Substitutions in an antibody Fv against an ArnR1-like winged helix-turn-helix protein

The target is an ArnR1-like winged helix-turn-helix domain-containing protein from Nitrososphaerota, possibly just one domain of it.

Target sequence: MSKHQYRSEMGIISDILRVVLDCDRHGTIISSISRSANLSHYTAIEKCQKLIDFGLMKSTNDGRTRTFTITEKGIHFFQELQKFLETVQEIKIRY

Starting Fv, with VH and VL each numbered sequentially: VH: DVQLKQSGSSLVQPSQSLSVTCTVSGFSVSESQSHWVRQSPGKGLEWLGVIYRDGDTDYNAAFISRLSITKDNSKSQVFFKMNSLQARDTAIYYCARSKRGSKHGLLLYYWGQGTSVTVSS VL: DIQVTQTPSSLSASLGGKVTITCKTSQDIDAFLAWYQHKPGKGPRLLIHYALLPAPGIPSRFSGSGSGRDYSFSISNLEPEDIATYYCLQFYDRNTFGGGTKLEIK

Folding the sequences together gives this model.
């Protein structure tokens, strides 16, 4: 049974990008993303494909294994996303 | 909390061997890569090599003939050995670790305190 | 092997000023570049990883930029504790440090 956790779309994207960012240039596999970002297998595939379609992530296949890496554009997006999420948190603290 | 504690400073005779032990806490030695780096007055920081999670090693070509990195997962220790030291090998030797996760972690996140090694002339 | 050329080898700057250090690589490294601060008697300190992302706890006056083969690192609002030697590290394929930049505050 997949672990159920309520998150915004941006929160899910942030978790995925952080998991992939913490890997070297060889990246990681979908099952590792699913576990570390607390997503069902289907959701992990869906979100990763969306990130690839926007150029924030890429995947490669070495003939046996599909791996995912963050792109330069993805690193820039992740930085801006972290700034945004921090701002949202600060607003909640002040209220 | 990840900590890397290195064995103390050494005075080594020319042509002798250096051994340094790095004791790791936080997450297991088996869960990331362990690297060795030295800082010498003339050359700054030099990467020496890495031992991967699976025990494979990769060494800087300039040192490959006299360098050995091993580990003991049960003792949470990484061992550095370098043979045939000369005066130019006088340096501070550091262990460093990648983050938990990837098979080939090359980014150095955590650092030991350094081991000062002096090779007497 | 990937070669890394770091310039300049030394800098002298005033308190409150800004300095910029560059690293060029012999091939594209897709932003797999880090910047370290190194002071005598201490282990190196990671400042910037993935060319532009600050490490945890690093003040915003430290910044990185660049892409492909050309990367820059800047320190604004220089403080006395910034006296150190700075290194870039490519971590795309094996590890290569740049030659270092000694920063002095006059």
């Amino acid at each position: 049974m997949s672990k159920h956790q309520y998150r915004s779309e941006m929160g899910i994207i942030s978790d995925i990008l952080r998991v992939v960012l913490d890997c070297d240039r060889h990246g990681t596999i979908i099952s590792s993303i699913s576990r570390s970002a607390n997503l069902s297998h289907y959701t992990a595939i869906e979100k990763c494909q969306k990130l690839i379609d926007f150029g924030l992530m890429k995947s490669t296949n070495d003939g046996r294994t599909r791996t995912f890496t963050i792109t330069e554009k993805g690193i820039h997006f992740f930085q801006e996303l972290q700034k945004f999420l921090e701002t949202v948190q600060e607003i909640k603290i002040r209220y | 909390d990840v900590q890397l504690k290195q064995s103390g400073s050494s005075l080594v005779q020319p042509s002798q061997s250096l051994s340094v032990t790095c004791t790791v806490s936080g997450f297991s030695v088996s869960e990331s890569q362990s690297h060795w780096v030295r800082q010498s007055p003339g050359k700054g920081l030099e990467w020496l090599g890495v031992i991967y999670r699976d025990g494979d090693t990769d060494y800087n070509a300039a040192f490959i003939s006299r360098l050995s990195i091993t580990k003991d997962n049960s003792k949470s220790q990484v061992f550095f050995k370098m043979n045939s030291l000369q005066a130019r090998d006088t340096a501070i030797y550091y262990c460093a670790r990648s983050k938990r996760g990837s098979k080939h972690g090359l980014l150095l996140y955590y650092w030991g305190q350094g081991t000062s090694v002096t090779v007497s002339s | 092997d990937i070669q890394v050329t770091q310039t300049p080898s030394s800098l002298s700057a005033s308190l409150g000023g800004k300095v910029t250090i560059t690293c060029k690589t012999s091939q594209d490294i897709d932003a797999f570049l880090a910047w370290y601060q190194h002071k005598p008697g201490k282990g190196p300190r990671l400042l910037i990883h993935y060319a532009l992302l600050p490490a945890p706890g690093i003040p915003s006056r430290f910044s990185g930029s660049g892409s492909g083969r050309d990367y820059s690192f800047s320190i604004s609002n220089l403080e006395p504790e910034d006296i150190a030697t700075y290194y870039c590290l490519q971590f795309y394929d094996r590890n290569t440090f740049g030659g270092g930049t000694k920063l002095e505050i006059k």

All structures and binding effects described here are computed, and none is measured.

1. VL Tyr92, in CDR-L3, has no assignable contacts because the starting Fv cannot be placed reliably on the target. Should Tyr92→Asp be considered a predicted gain-of-binding mutant? Result: No, it is predicted to lose binding. Its placement is just as uncertain, so no contact explains the cost of trading an aromatic ring for a small acid. The starting design remains the incumbent, the best design to date.

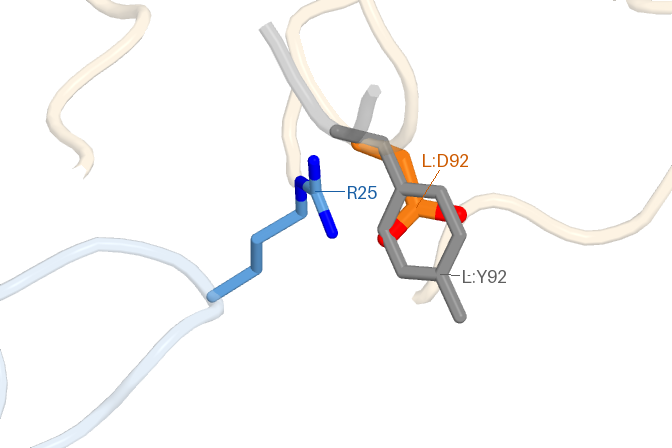
VL Tyr92→Asp near target Arg25, with the old side chain in gray, the new one in orange and the target in blue. Each close-up shows one of several predicted models, with close polar atoms joined by dashes; the text goes by what most predictions agree on, which may be fewer bonds.

2. VL Phe32, in CDR-L1, likewise has no known partners. Say whether Phe32→Glu raises predicted binding. Result: It doesn't; it lowers it. The model still finds no dependable binding mode. A hydrophobic ring may serve better here than a carboxylate, but there is no structural evidence to check this against. The substitution is dropped.

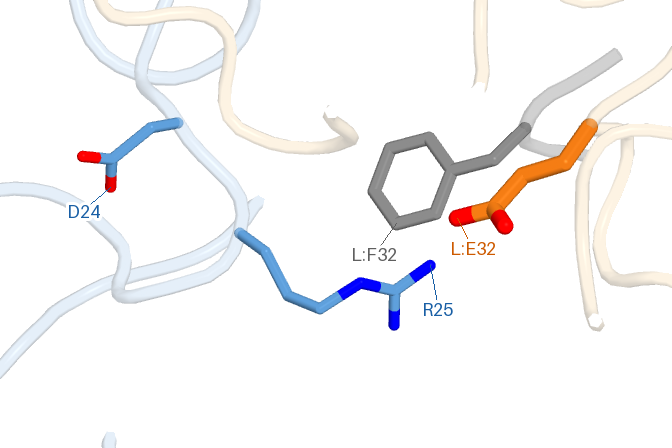
VL Phe32→Glu with target Asp24 and Arg25.

3. VL Leu52 lies in CDR-L2, and its contacts are also undefined. Is the Leu52→Asn mutant predicted to bind worse than the incumbent? Result: Yes, it is worse. Asparagine is roughly as long as leucine but polar, so lost hydrophobic surface is a possible cause, though the complex remains too uncertain to tell. Leu52 stays.

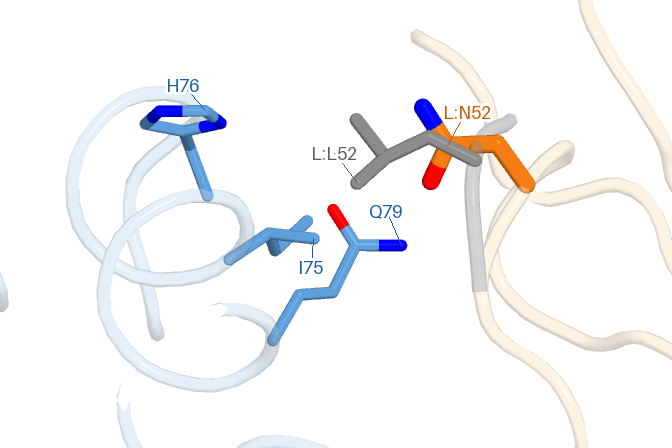
VL Leu52→Asn with target Ile75, His76 and Gln79.

4. VL Asp30 and Phe32 share CDR-L1, and neither has established contacts. Is the mutant combining Asp30→Glu and Phe32→Tyr a stronger binder in the prediction? Result: Yes, far stronger, and a defined binding mode appears. Tyr32 rests against target loop residues Asp24 and Arg25, while Glu30 only grazes target Lys58 and Glu72. Tyrosine keeps the ring and adds a hydroxyl, which plausibly suits a charged loop, but neither substitution is tested alone, so the credit cannot be divided. Both enter the new incumbent.

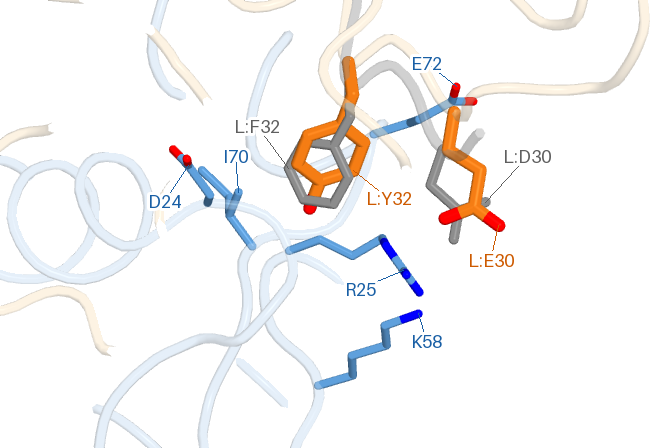
VL Asp30→Glu and Phe32→Tyr with target Asp24, Arg25, Lys58, Ile70 and Glu72.

5. In the incumbent, VL Tyr92 lies against target Arg25 and makes a backbone hydrogen bond to it. Would Tyr92→His be expected to help or hurt the interaction? Result: Hurt. Histidine keeps both contacts, so they do not explain the loss. Tyrosine's larger, electron-rich ring may simply be the better partner for an arginine, and it is retained.

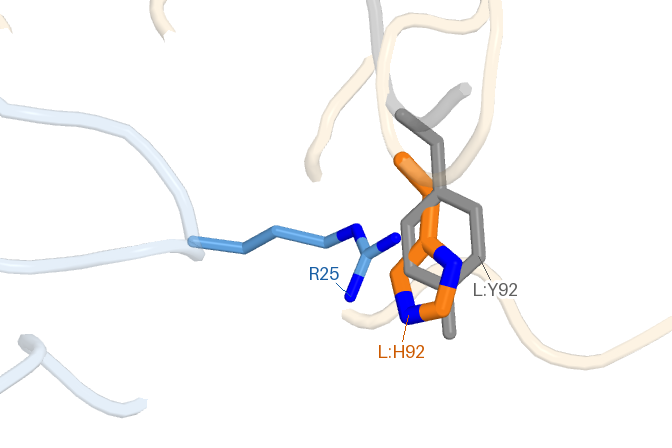
VL Tyr92→His beside target Arg25.

6. VL Leu52 sits against Ile75, His76 and Gln79 on a target helix, with a backbone hydrogen bond to Gln79. Should Leu52→Ile be considered a predicted gain-of-binding mutant? Result: Yes, and the predicted gain is large. Isoleucine has the same partners and the same hydrogen bond, so the contacts leave the gain unexplained. Branching closer to the backbone may improve the fit or steady the loop while keeping the site hydrophobic. This mutant becomes the incumbent.

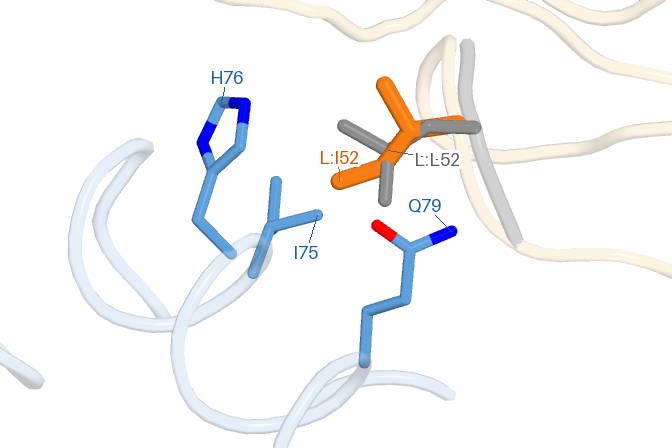
VL Leu52→Ile with target Ile75, His76 and Gln79.

7. Its neighbor VL Leu53 nestles among target Leu21, Ile75, Phe78 and Gln79, a mostly hydrophobic helical patch. Say whether Leu53→Met raises predicted binding. Result: It doesn't; it lowers it sharply. Methionine keeps the hydrophobic partners but loses Gln79, and a hydrogen bond to the target Asp24 backbone passes from VL Tyr50 to VL Tyr32. The patch seems to need leucine's shape, which a flexible, unbranched chain does not reproduce. Leu53 stays.

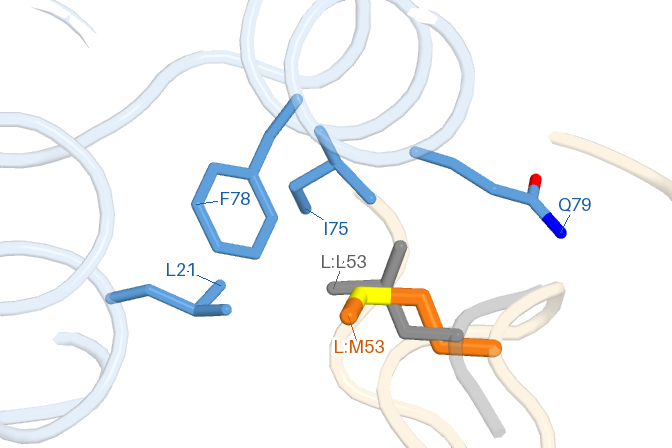
VL Leu53→Met with target Leu21, Ile75, Phe78 and Gln79.

8. VH Gly105, in CDR-H3, just brushes target Asp24, and VL Tyr92 holds target Arg25. Is the mutant with VH Gly105→Tyr and VL Tyr92→Trp predicted to bind worse than the incumbent? Result: Yes, much worse. Trp92 keeps the Arg25 contacts, and Tyr105 covers target Asp22, Cys23 and Asp24. Around Asp24, VH Ser102 and His104 gain hydrogen bonds, VH Leu106 and VL Tyr50 lose theirs, and VL Phe91 loses contact. Added bulk may force a poorer arrangement, though either substitution could be responsible. Neither is kept.

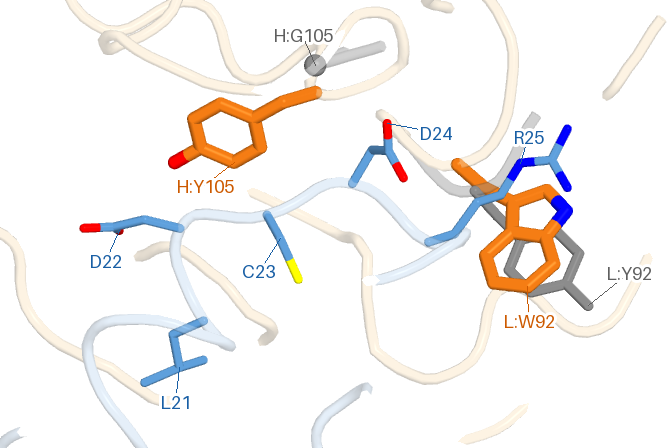
VH Gly105→Tyr and VL Tyr92→Trp with target Leu21, Asp22, Cys23, Asp24 and Arg25.

9. VH Ser32, in CDR-H1, makes no lasting contact with the target. Is the Ser32→Gly mutant a stronger binder in the prediction? Result: No, it is a weaker binder. Glycine makes no lasting contact either, so the interface offers no explanation. Its extra backbone freedom might loosen the loop and act indirectly. Ser32 is retained.

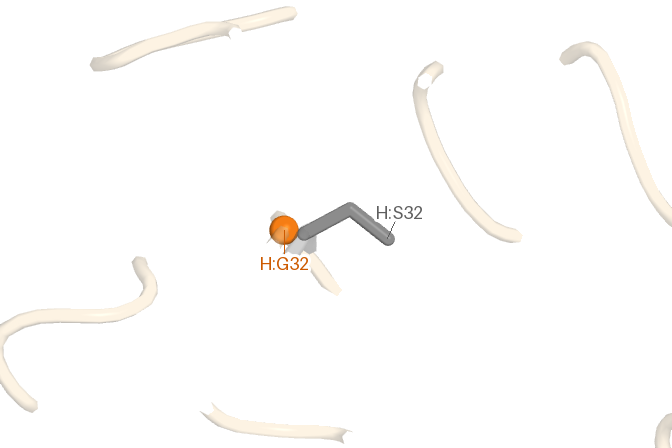
VH Ser32→Gly, with no target residue near enough to be drawn.

10. VH Gly101, in CDR-H3, lightly touches target Cys23, while VL Tyr92 still meets target Arg25. Would VH Gly101→Ala together with VL Tyr92→His be expected to help or hurt? Result: Hurt, and badly. His92 keeps the Arg25 contacts, but Ala101 has no consistent partner. VH Lys99 loses its salt bridge to target Asp22, and VH Leu106 and VL Tyr50 lose their hydrogen bonds to target Asp24. Instead, Leu106 leans on Asp24 and Tyr50 bonds to the target Cys23 backbone. His92 alone costs less in an earlier incumbent, which suggests, without proving, that alanine disturbs CDR-H3. Both substitutions are dropped.

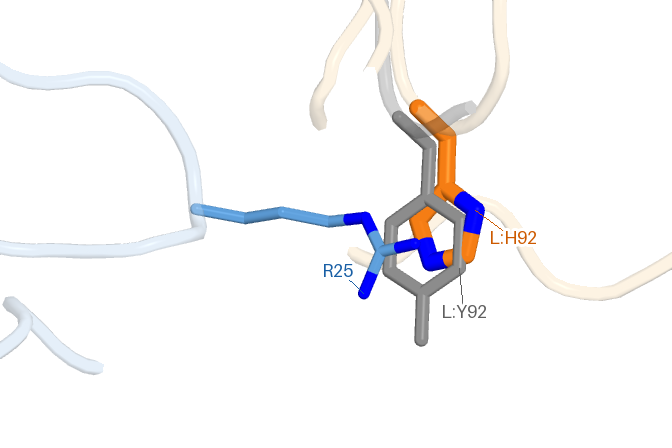
The VL Tyr92→His substitution of this mutant, beside target Arg25.

11. VL Ala31, in CDR-L1, touches only target Glu72. Should Ala31→Met be considered a predicted gain-of-binding mutant? Result: Yes, it is predicted to gain binding. Methionine keeps Glu72 and reaches along the target helix to Ile75 and His76, while VH Lys103 comes to rest on target His26. The longer nonpolar side chain probably covers surface that alanine leaves open. Met31 is carried into the new incumbent.

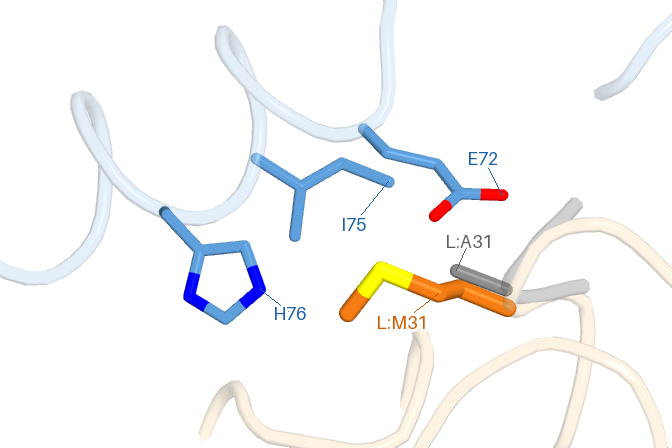
VL Ala31→Met with target Glu72, Ile75 and His76.

12. VL Ile52 contacts target Ile75, His76 and Gln79, and its backbone bonds to Gln79. Say whether Ile52→Lys raises predicted binding. Result: It doesn't; it lowers it. Lysine keeps these contacts and adds a hydrogen bond to His76, but VL Met31 loses His76. VL Phe91 and VH Lys103 also let go of target Asp24 and His26, respectively, while VL Tyr50 and VH Leu106 pick up other contacts. Taken with Leu52→Asn, this suggests that a branched hydrophobic side chain is worth more here than a polar one. Ile52 stays.

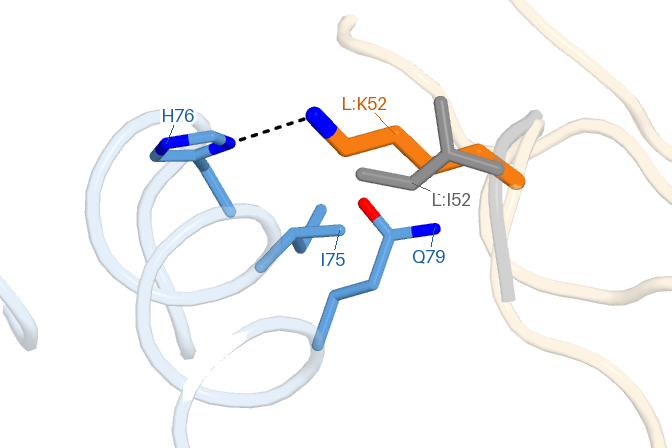
VL Ile52→Lys with target Ile75, His76 and Gln79.

13. VL Asp28, in CDR-L1, lies near target Glu72, and both are negatively charged. Is the Asp28→Tyr mutant predicted to bind worse than the incumbent? Result: No, it is about equivalent. Tyrosine removes the charge but finds no regular partner on the target. Any repulsion is probably weak at this edge of the interface, where water can screen it. The incumbent is unchanged.

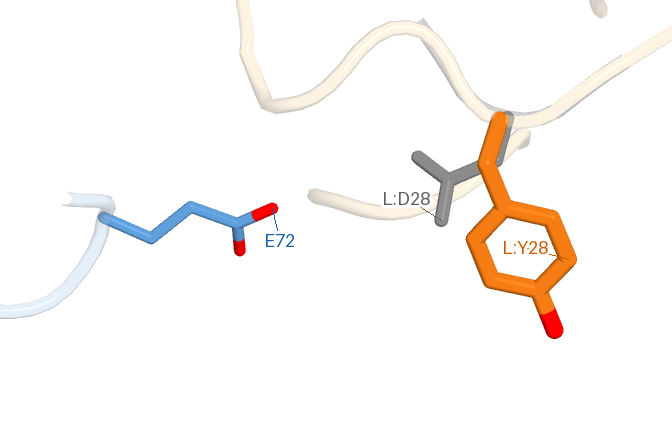
VL Asp28→Tyr near target Glu72.

14. VL Tyr92 meets target Arg25 through close contact and a backbone hydrogen bond. Is the Tyr92→Leu mutant a stronger binder in the prediction? Result: No, it is weaker. Leucine preserves both interactions, although VH Lys103 slips off target His26. Since aspartate and histidine also fall short, the likely advantage of tyrosine is its broad aromatic face beside the arginine's positive charge. Tyr92 stays.

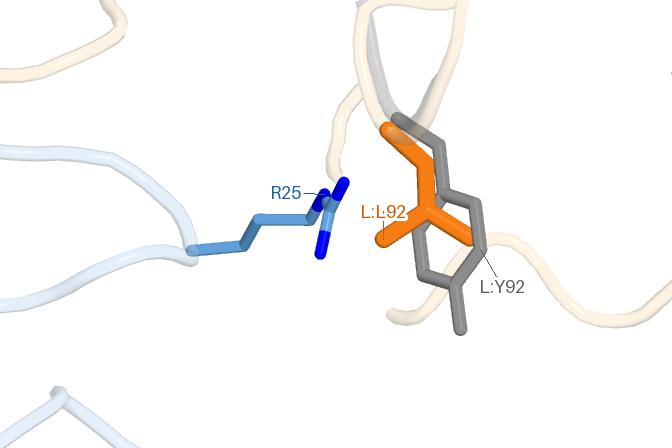
VL Tyr92→Leu beside target Arg25.

15. VL Tyr50, in CDR-L2, presses against target Leu21 and Ile75 and hydrogen-bonds to the Leu21 backbone. Would Tyr50→His be expected to help or hurt? Result: Neither, really. Histidine still touches both residues but lacks the hydrogen bond. VH Lys103 and His104 no longer rest against target His26, and VH Leu106 loses its backbone bond to target Asp24. A ring against the hydrophobic surface may be enough here, with the lost interactions contributing little. With no gain, Tyr50 is kept.

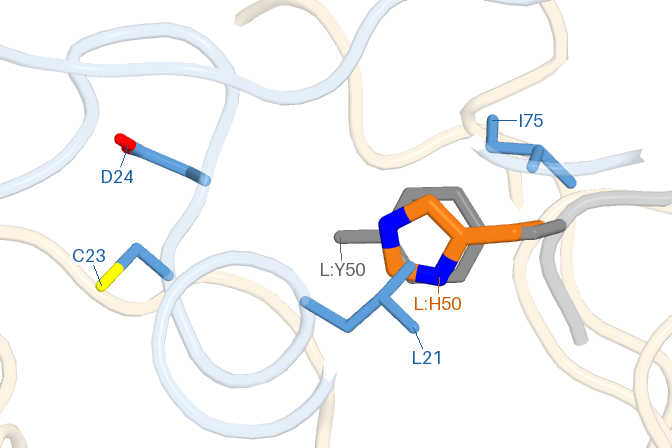
VL Tyr50→His with target Leu21, Cys23, Asp24 and Ile75.

16. VL Leu53 spans target Leu21, Ile75, Phe78 and Gln79, and VL Tyr92 adjoins target Arg25. Should Leu53→Val with Tyr92→Leu be considered a predicted gain-of-binding mutant? Result: No, it is predicted to lose a great deal. Valine reaches only Phe78, Leu92 keeps the Arg25 contacts, and VH Lys103 leaves target His26. Tyr92→Leu alone costs less in the same incumbent, so the further loss points to valine, which appears too short to fill the patch. Neither substitution is kept.

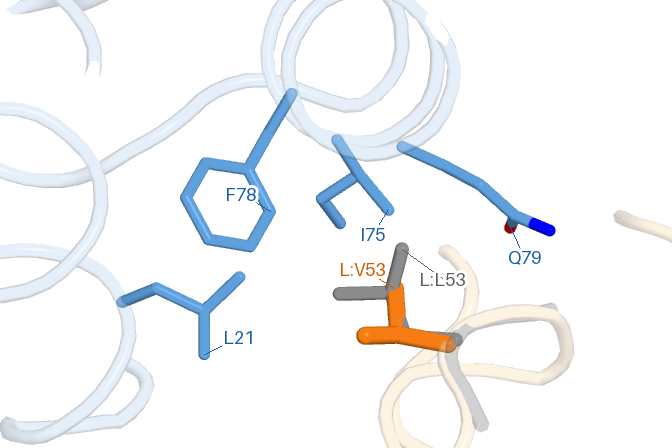
The VL Leu53→Val substitution of this mutant, with target Leu21, Ile75, Phe78 and Gln79.

17. VL Asp28 still carries its negative charge near target Glu72. Say whether Asp28→Asn raises predicted binding. Result: It doesn't; predicted binding is essentially flat. Asparagine removes the charge with little change in shape and only skims Glu72. As with tyrosine, the outcome suggests that this pairing of acids costs little. Asp28 remains.

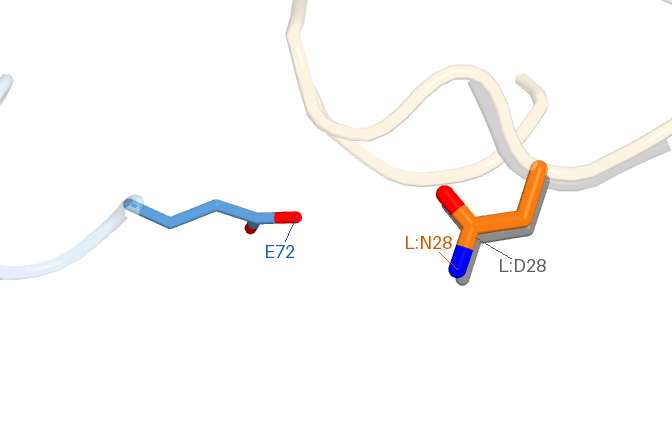
VL Asp28→Asn near target Glu72.

18. VH Ser102, in CDR-H3, makes glancing contact with target Asp22 and Cys23. Is the Ser102→Trp mutant predicted to bind worse than the incumbent? Result: No, it is roughly equivalent. Tryptophan lies against a different surface, formed by target Thr28, Ile29 and Thr67, while VH Lys103 loses target His26. The new contacts may be too loose to matter, or may be offset by the cost of accommodating the ring. Ser102 is retained.

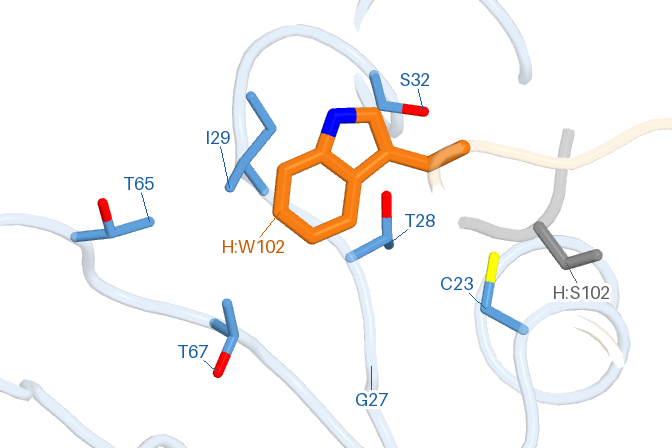
VH Ser102→Trp, with the old binder overlaid on the new pose, and target Cys23, Gly27, Thr28, Ile29, Ser32, Thr65 and Thr67.

The best design overall is mutant 11, which carries VL Asp30→Glu, Ala31→Met, Phe32→Tyr and Leu52→Ile with VH unchanged. It is predicted to bind far better than the starting Fv, and its interface is modelled with confidence.

Final sequence: VH: DVQLKQSGSSLVQPSQSLSVTCTVSGFSVSESQSHWVRQSPGKGLEWLGVIYRDGDTDYNAAFISRLSITKDNSKSQVFFKMNSLQARDTAIYYCARSKRGSKHGLLLYYWGQGTSVTVSS VL: DIQVTQTPSSLSASLGGKVTITCKTSQDIEMYLAWYQHKPGKGPRLLIHYAILPAPGIPSRFSGSGSGRDYSFSISNLEPEDIATYYCLQFYDRNTFGGGTKLEIK

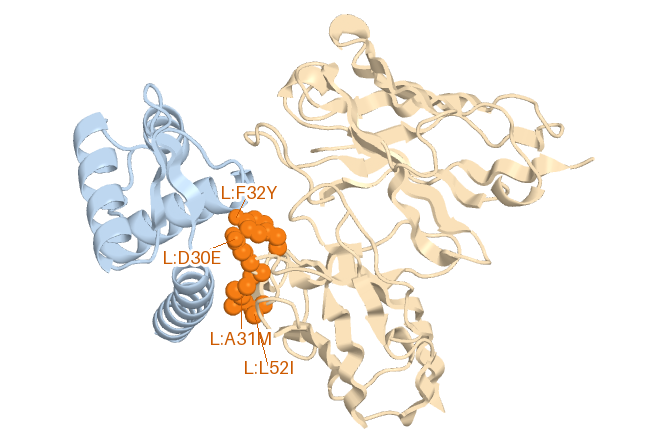
The whole final complex, with the target in pale blue, the binder in pale orange and the side chains that differ from the start as orange spheres.

The predictions favor a binder that covers two adjoining parts of this target. On the helical surface formed by Leu21, Glu72, Ile75, His76, Phe78 and Gln79, they favor well-fitted nonpolar side chains: methionine at VL 31, isoleucine at VL 52 and leucine at VL 53, with either tyrosine or histidine at VL 50. Shape appears to matter as much as hydrophobicity, since exchanges among similar residues at VL 52 and 53 produce some of the largest predicted effects.

On the target loop from Asp24 to His26, the predictions favor tyrosine at VL 92 beside Arg25 and tyrosine at VL 32 beside Asp24 and Arg25, although the latter is supported only together with VL Glu30. VL Phe91 also contacts Asp24. CDR-H3 completes the modelled interface, with VH Lys99 forming a salt bridge to target Asp22, the VH Leu106 backbone bonding to Asp24, and VH Lys103 and His104 meeting His26.

The predictions disfavor asparagine or lysine at VL 52, methionine or valine at VL 53, aspartate, histidine or leucine at VL 92, glutamate at VL 32 and glycine at VH 32. Enlarging VH Gly101 or Gly105 is suspect, though each is tested only alongside a change at VL 92. Neither removing the charge at VL 28 nor adding tryptophan at VH 102 brings a predicted benefit, so extra contacts or tidier charges are not in themselves a reason to expect stronger binding.